# Shaping a minibinder for nuclear receptor 2C2-associated protein

The starting design is a 72-residue minibinder that rests its second helix and third strand against a loop-rich surface of nuclear receptor 2C2-associated protein from Clupeocephala. All structures and binding outcomes here are computed predictions, not measurements.

Target sequence: MAESLICNSTQSRVSSVLNRDVKQFGKKFMFDSNEETCWNSDQGESQWVLLEFPQHVKVSEVRLQFQGGFSGKSCKLEGSSKDENLRHILNFYPEDNNSLQSFPIPDAPLVQKLKIVFENSTDFFGRIIVYTLDILGEKDL

Starting binder: NSSNSSSERRLVMPFSELSEEELEMELREMGLSEEMIEKIKEYVAKLKELNPDATIRIDVDGNLNVLIMVKQ

Co-folded model of the target and the binder:
Amino acid sequence: MAESLICNSTQSRVSSVLNRDVKQFGKKFMFDSNEETCWNSDQGESQWVLLEFPQHVKVSEVRLQFQGGFSGKSCKLEGSSKDENLRHILNFYPEDNNSLQSFPIPDAPLVQKLKIVFENSTDFFGRIIVYTLDILGEKDL
Amino acid sequence: NSSNSSSERRLVMPFSELSEEELEMELREMGLSEEMIEKIKEYVAKLKELNPDATIRIDVDGNLNVLIMVKQ
């Protein structure tokens, strides 16, 4: 049964934060269940989020909500199970709107680190804005 | 070069209340170049199309760094 894998012990990093203002635009706003707060990246051709789960997990779905006009048109999902190099899992192509979008992950790969790479931002200045990021799957005890 | 009026300026307005002429006038008053104003106008028009019921916020700091945000 698939469930949210994001919890208090999930570690996260992001590629950038607009003006390095983590208090207004930081990564935590992707996970606070508040549609008025969001992560704002800085300018760039590529932005990313890196998640590290407290244990191995089988990942089955990515859920993403962008701010329309600040979406990644071409996204990659990468992962690894240990201190290995990240490996490609999936390419996916979000629509540029404000909806919560779901992207199934084939074969429910087992990972402990998961990286989402956002490319081809629809923002003129190359920023990505995310209101919600969730990863669904099953914990591997 | 006034540090208190041109250096820390903010425009906050619903897209429903924002005209292109008003946007252009406000950006010019904030000290932005005509090139930057044209880029921002095109970008704001796109944001309005995607988010017609949203509020836009544009911050310009004393170094003319521009921050544009949209709130639902």
């Amino acid at each position: 049964m698939a469930e949210s894998l994001i919890c208090n012990s999930t570690q996260s990093r992001v590629s950038s934060v607009l003006n390095r203002d983590v208090k207004q635009f930081g990564k935590k706003f992707m996970f606070d269940s508040n549609e008025e707060t969001c992560w704002n990246s800085d300018q760039g051709e590529s932005q990313w989020v890196l998640l590290e789960f407290p244990q191995h997990v089988k990942v089955s779905e990515v859920r993403l909500q962008f701010q329309g006009g600040f979406s990644g048109k071409s996204c990659k999902l990468e992962g690894s199970s240990k201190d290995e190099n990240l490996r490609h899992i999936l390419n996916f192509y979000p629509e540029d709107n404000n909806s919560l979008q779901s992207f199934p992950i084939p074969d429910a790969p087992l990972v402990q680190k998961l990286k989402i790479v956002f490319e081809n931002s629809t923002d003129f200045f190359g920023r990505i804005i995310v209101y919600t990021l969730d990863i669904l799957g099953e914990k591997d005890l | 070069n006034s540090s208190n009026s041109s250096s820390e300026r903010r425009l906050v307005m619903p897209f429903s209340e924002l005209s292109e002429e008003e946007l252009e006038m406000e950006l010019r008053e904030m000290g932005l170049s005509e090139e930057m104003i044209e880029k921002i106008k095109e970008y704001v028009a796109k944001l309005k199309e995607l988010n017609p019921d949203a509020t836009i916020r544009i911050d310009v700091d004393g170094n003319l760094n521009v921050l544009i945000m949209v709130k639902q």

Along the binder's helix, K39, Y43, L47 and L50 meet two target loops, one carrying D123 and F124, the other G68, G69 and F70. Binder N51 adds hydrogen bonds just past the helix, while strand residues L67 to V70 reach target L18, F25, Q67, F70, F125 and R127.

Each mutant is built from, and compared with, the reference: the best design so far, initially this one. All replacements are in the binder.

## 1. L67W

Binder L67, on the third strand, leans against target L18. With L67W, the binder ends up binding worse in the prediction. No reliable bound arrangement emerges, perhaps because the indole ring needs more room than leucine does.

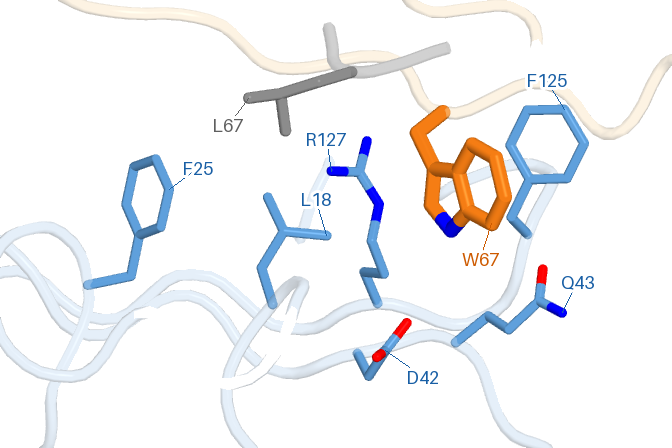
L67W, with the old side chain gray, the new one orange and target residues, including L18 and R127, blue. In every panel, a dashed line is a polar contact in that particular model; the text counts only contacts that most of the models share.

## 2. N51Y

Binder N51 hydrogen-bonds to target Q67, N98 and the backbone of G68. Per the model, N51Y probably impairs recognition of the target. The binder's placement becomes uncertain; a long tyrosine may be unable to reproduce the compact amide's bonds.

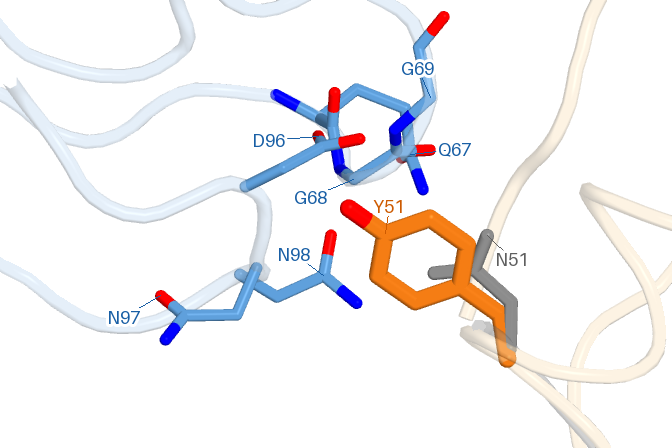
N51Y laid onto the earlier pose, near target Q67, G68 and N98.

## 3. L50K+I68V

Binder L50 covers target G68, while binder I68 touches target F125 and hydrogen-bonds through its backbone to target R127. Given L50K+I68V, the binder is expected to hold the target less strongly. It finds no dependable position. Both replacements reduce hydrophobic surface, and either could be responsible.

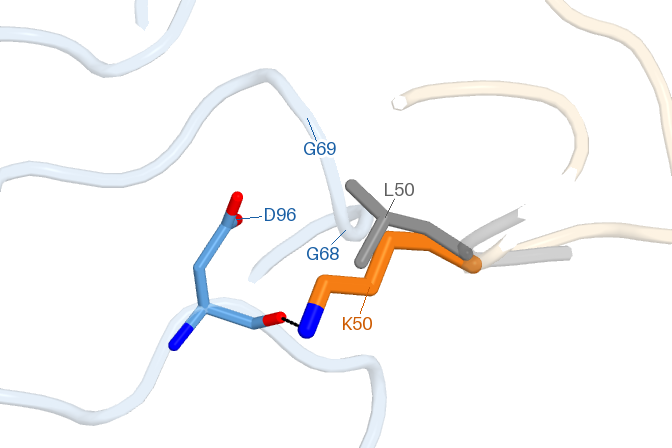
L50K beside target G68, G69 and D96.

## 4. L67F

The binder leucine facing target L18 becomes phenylalanine. In our computational screen, L67F is predicted to weaken binding. The complex is too uncertain to read contacts from, but alongside tryptophan, this suggests that aromatic bulk fits poorly here.

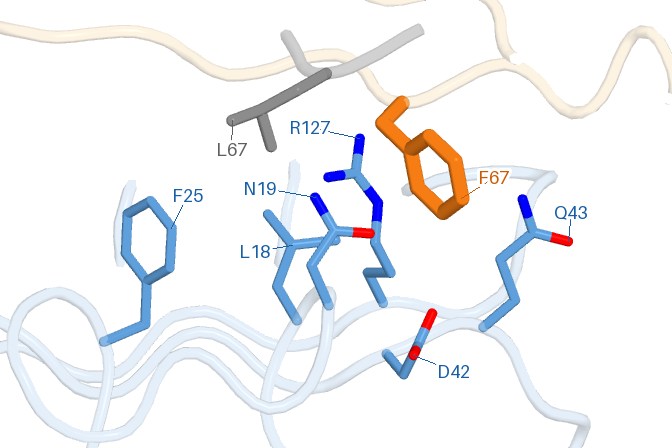
L67F near target L18, N19 and R127.

## 5. L50P+N51L

At the helix's end, binder L50 and N51 both contact target G68, and the asparagine also bonds to target Q67 and N98. After L50P+N51L, predicted affinity is lower. No clear docking remains. Proline can distort a helix and leucine's side chain cannot hydrogen-bond, so both are suspects.

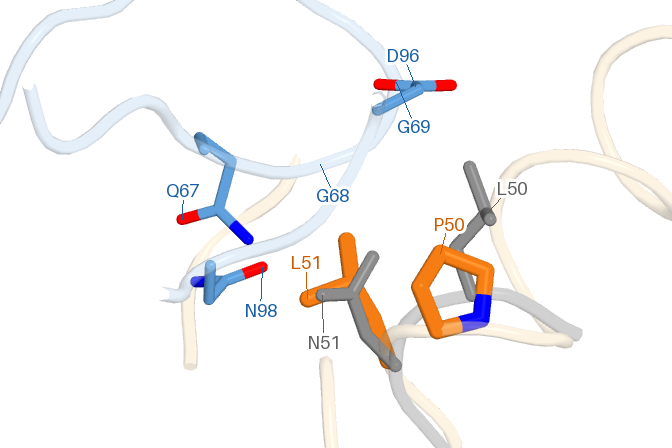
L50P and N51L near target Q67, G68 and N98.

## 6. Y43M+V70A

Binder Y43 hydrogen-bonds to target D123 and lies against target F124; binder V70 touches target Q67 and F70. Consider Y43M+V70A: relative to the reference, modelled affinity is lowered. The binder cannot be placed reliably, possibly through losing the tyrosine's contacts, the valine's bulk, or both.

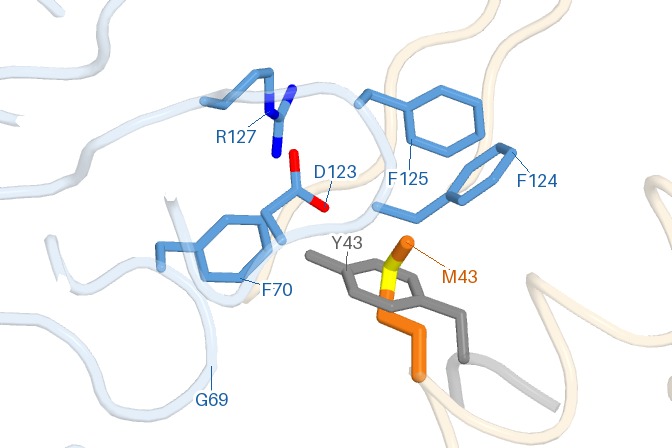
Y43M among target F70, D123 and F124.

## 7. Q72T

The binder's last residue, Q72, only grazes target Q67, N98 and Y131. As for Q72T, the binder is predicted to end up binding worse. Its position becomes uncertain, which such faint contacts do not explain.

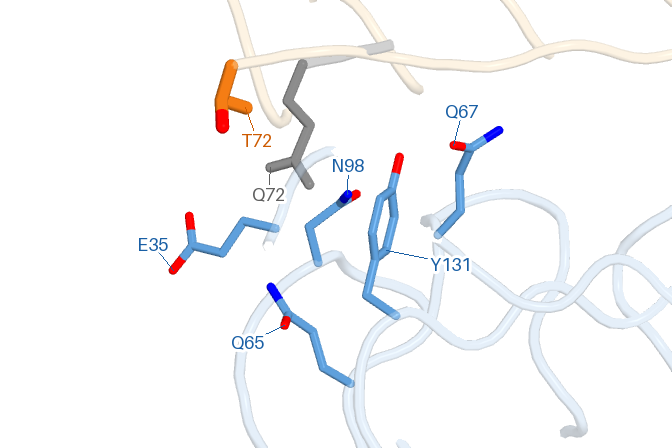
Q72T near target Q67, N98 and Y131.

## 8. M36Y+Y43N+L67E+I68Q

On the binder's helix, M36 has no lasting target contact and Y43 meets target D123 and F124. On its strand, L67 and I68 reach target L18, F125 and R127. Per the model, M36Y+Y43N+L67E+I68Q probably impairs recognition. No trustworthy complex results. Polar side chains facing target L18 and F125 may hurt, though no replacement is isolated. The starting design remains the reference.

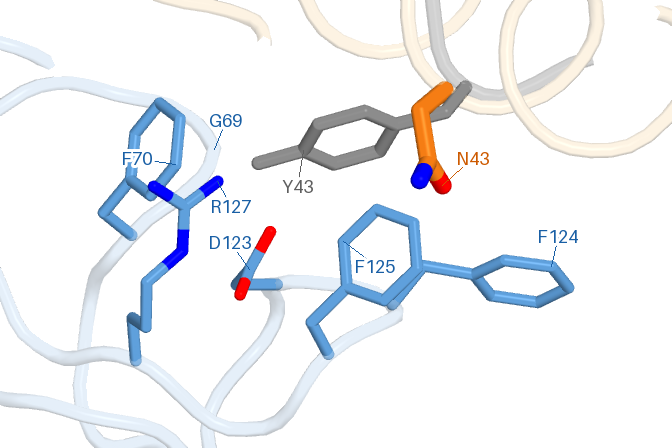
Y43N laid onto the earlier pose, near target D123, F124 and F125.

## 9. Y43K

Binder Y43 offers a neutral hydroxyl to acidic target D123 and also touches target F124. If the binder receives Y43K, it is predicted to bind far more strongly. This mutant becomes the reference.

Binder K43 forms a salt bridge with target D123, hydrogen-bonds to the backbones of target G69 and T122, and lies against target G69 and F70. Lysine likely suits the site because its flexible chain delivers a positive charge between two loops offering a carboxylate and backbone oxygens. The gain comes despite binder L47 losing target G69 and binder N51 losing its bond to target G68.

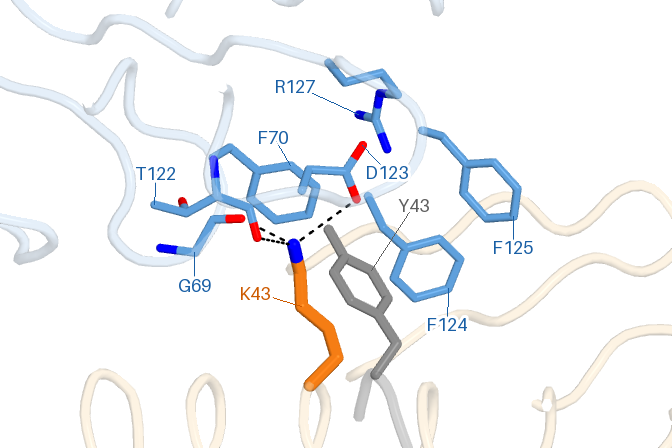
Y43K among target G69, F70, T122 and D123.

## 10. N51H+N65K+M69L+Q72R

Binder N51 now bonds to target N98. On the strand, binder N65 has no steady partner and binder M69 covers target L18 and F25; the terminal Q72 brushes target Q67 and Y131. Our screen predicts that N51H+N65K+M69L+Q72R strengthens binding greatly, and all four replacements carry forward.

Binder H51 sits against target G68 and restores the hydrogen bond to its backbone. The others make only glancing contact: K65 with target D42 and Q43, L69 with target L18 and R127, and R72 with target Y131. Histidine's compact polar ring and lysine's charge near an aspartate could both help, but the credit belongs to the set.

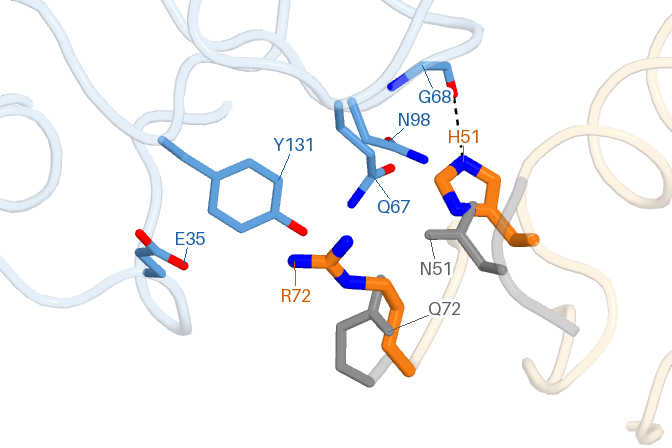
N51H and Q72R with target Q67, G68, N98 and Y131.

## 11. L67T

In this reference, binder L67 touches target L18 and R127. After L67T, computed affinity is about the same, so the reference stands.

The smaller threonine, a good strand former, keeps only target L18. Binder K65 gains a salt bridge to target D42 and a hydrogen bond to target N19, and binder V70 meets target Q67, while binder K43 loses its bond to target T122. These gains and losses may cancel.

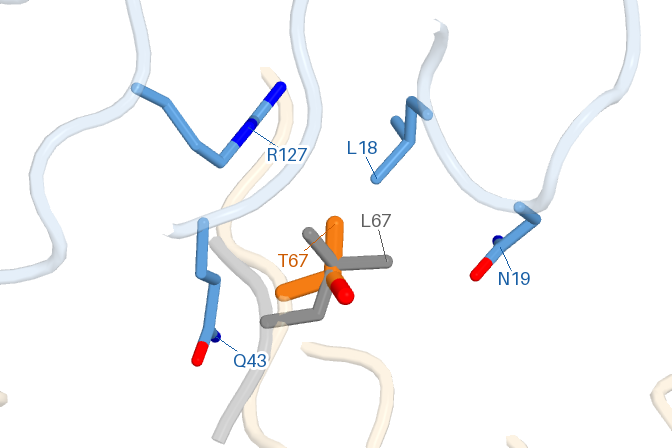
L67T beside target L18, N19, Q43 and R127.

## 12. R9S

Binder R9 sits on the first strand, with no persistent target contact. Consider R9S: against the reference, predicted affinity is lowered. Serine makes no steady contact either, so the interface offers no explanation.

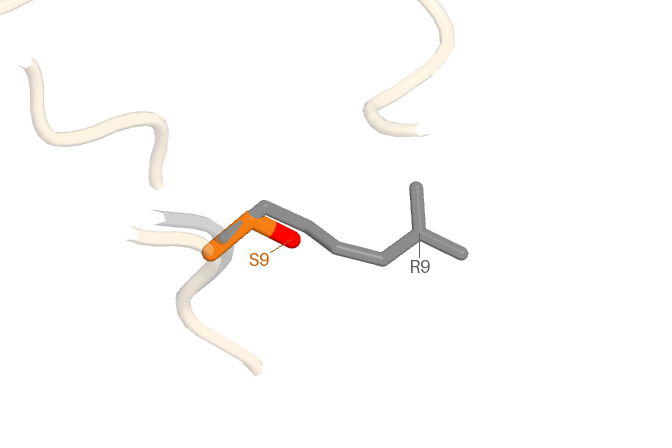
R9S, with no target residue close enough to draw.

## 13. K39A+V66L+L67F+R72E

Binder K39 rests on target F124. Binder V66 touches target F125 and bonds through its backbone to target Q43, while binder L67 meets target L18 and R127, and binder R72 skims target Y131. With K39A+V66L+L67F+R72E, modelled binding ends up far worse.

The binder shifts. Its A39 and F67 still touch target F124 and L18 respectively, but its E72 has no steady partner. The backbone of binder L66 now bonds to target R127, while binder I68 loses that bond and binder L50 loses its bond to target N98. Larger strand side chains may force the move, consistent with L67F alone, though the other replacements could contribute.

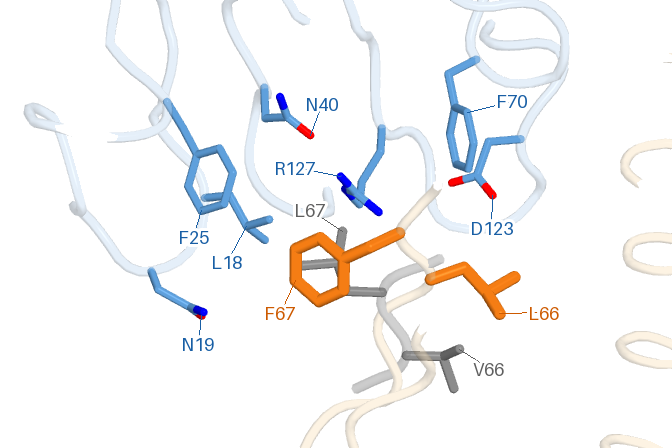
V66L and L67F near target L18, F25 and R127, with the old binder laid onto the new pose.

## 14. R9S+L67T

Binder R9 lacks a steady target partner, and binder L67 contacts target L18 and R127. Per the model, R9S+L67T probably enhances recognition of the target. Both replacements enter the reference.

As with L67T alone, threonine keeps target L18, binder K65 pairs with target D42, and binder K43 releases target T122. This time binder L69 also settles against target F25. The strand may be better seated, but the contacts do not explain why an unfavorable replacement and a neutral one help together.

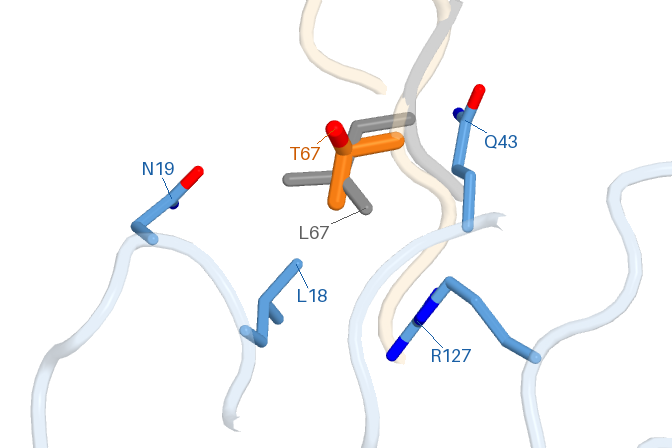
L67T with target L18, N19, Q43 and R127.

## 15. S6N+K43Y+K65R+T67P

Binder S6 lies in a loop without steady target contact. Binder K43 and K65 form salt bridges to target D123 and D42, and binder T67 touches target L18. If given S6N+K43Y+K65R+T67P, the binder is expected to bind far less strongly. No convincing placement survives. Tyrosine removes a charge and proline can disrupt a strand, but their effects are not separated here.

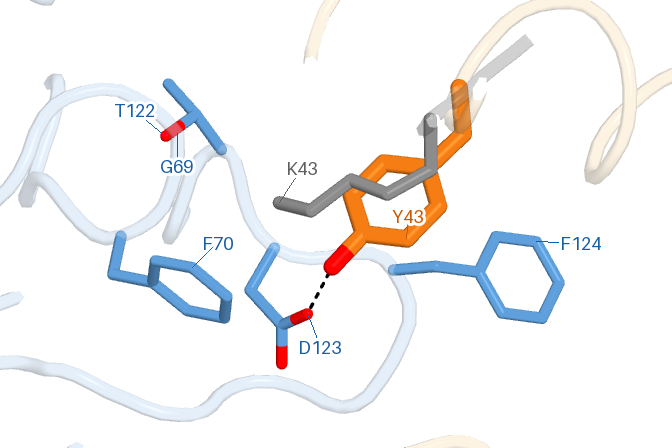
K43Y near target G69, F70 and D123.

## 16. K43Y

Binder K43 pairs with target D123, bonds to the backbone of target G69 and touches target F70. In our screen, K43Y alone is predicted to weaken binding sharply. The binder loses its well-defined position, suggesting that the later replacements cannot compensate for lysine's link between the two loops.

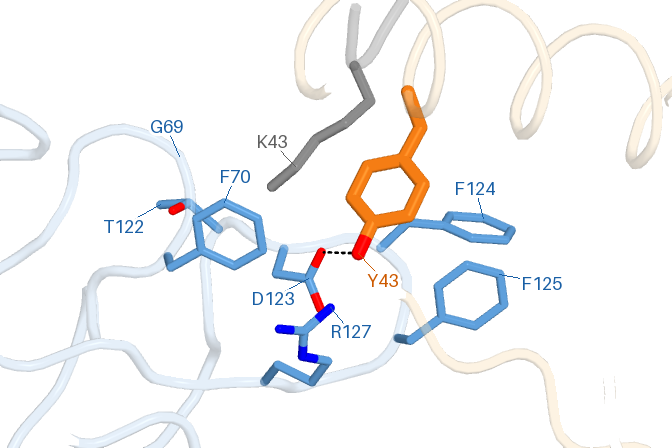
K43Y among target G69, F70, D123 and F125.

## 17. E8I

Binder E8 is a loop residue with no lasting target contact. After E8I, predicted affinity is essentially unchanged, and the reference stays. Isoleucine also finds no steady partner, which probably explains the tolerance.

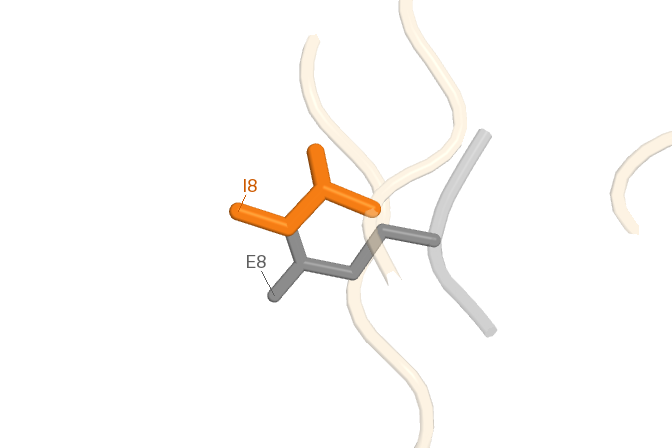
E8I, with no target residue near enough to show.

## The final design

The best design is mutant 14, carrying R9S+Y43K+N51H+N65K+L67T+M69L+Q72R. It is predicted to bind far better than the start, with a confidently modelled interface.

Final sequence: NSSNSSSESRLVMPFSELSEEELEMELREMGLSEEMIEKIKEKVAKLKELHPDATIRIDVDGNLKVTILVKR

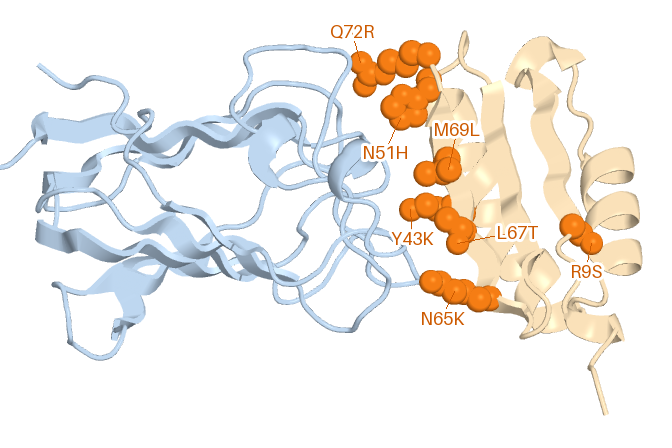
The final complex, with the target pale blue, the binder pale orange and side chains that differ from the start as orange spheres.

## What this target wants

The predictions most clearly favor lysine at binder position 43, reaching target D123 and the backbone of target G69. Around it, the binder's hydrophobic M36, L47 and L50 cover target F125, F70 and G68 respectively. Binder K39 lies on target F124, and binder K46 pairs with target D96. Binder position 51 appears to suit a compact hydrogen-bonding residue, such as histidine, against target G68.

On the strand, the favored arrangement keeps backbone bonds from binder V66 and I68 to target Q43 and R127. It places lysine at 65 beside target D42, threonine or leucine at 67 against target L18, and leucine at 69 on target F25, with the terminal arginine on target Y131. The choices at binder positions 51, 65, 69 and 72 are supported only as a group.

The predictions disfavor tyrosine at binder positions 43 and 51, aromatics at 67 and threonine at 72. Prolines in the contacting helix or strand also look risky, though they appear only in combinations. Positions outside the interface deserve checking in context too: R9S lowers predicted affinity alone, yet raises it alongside L67T.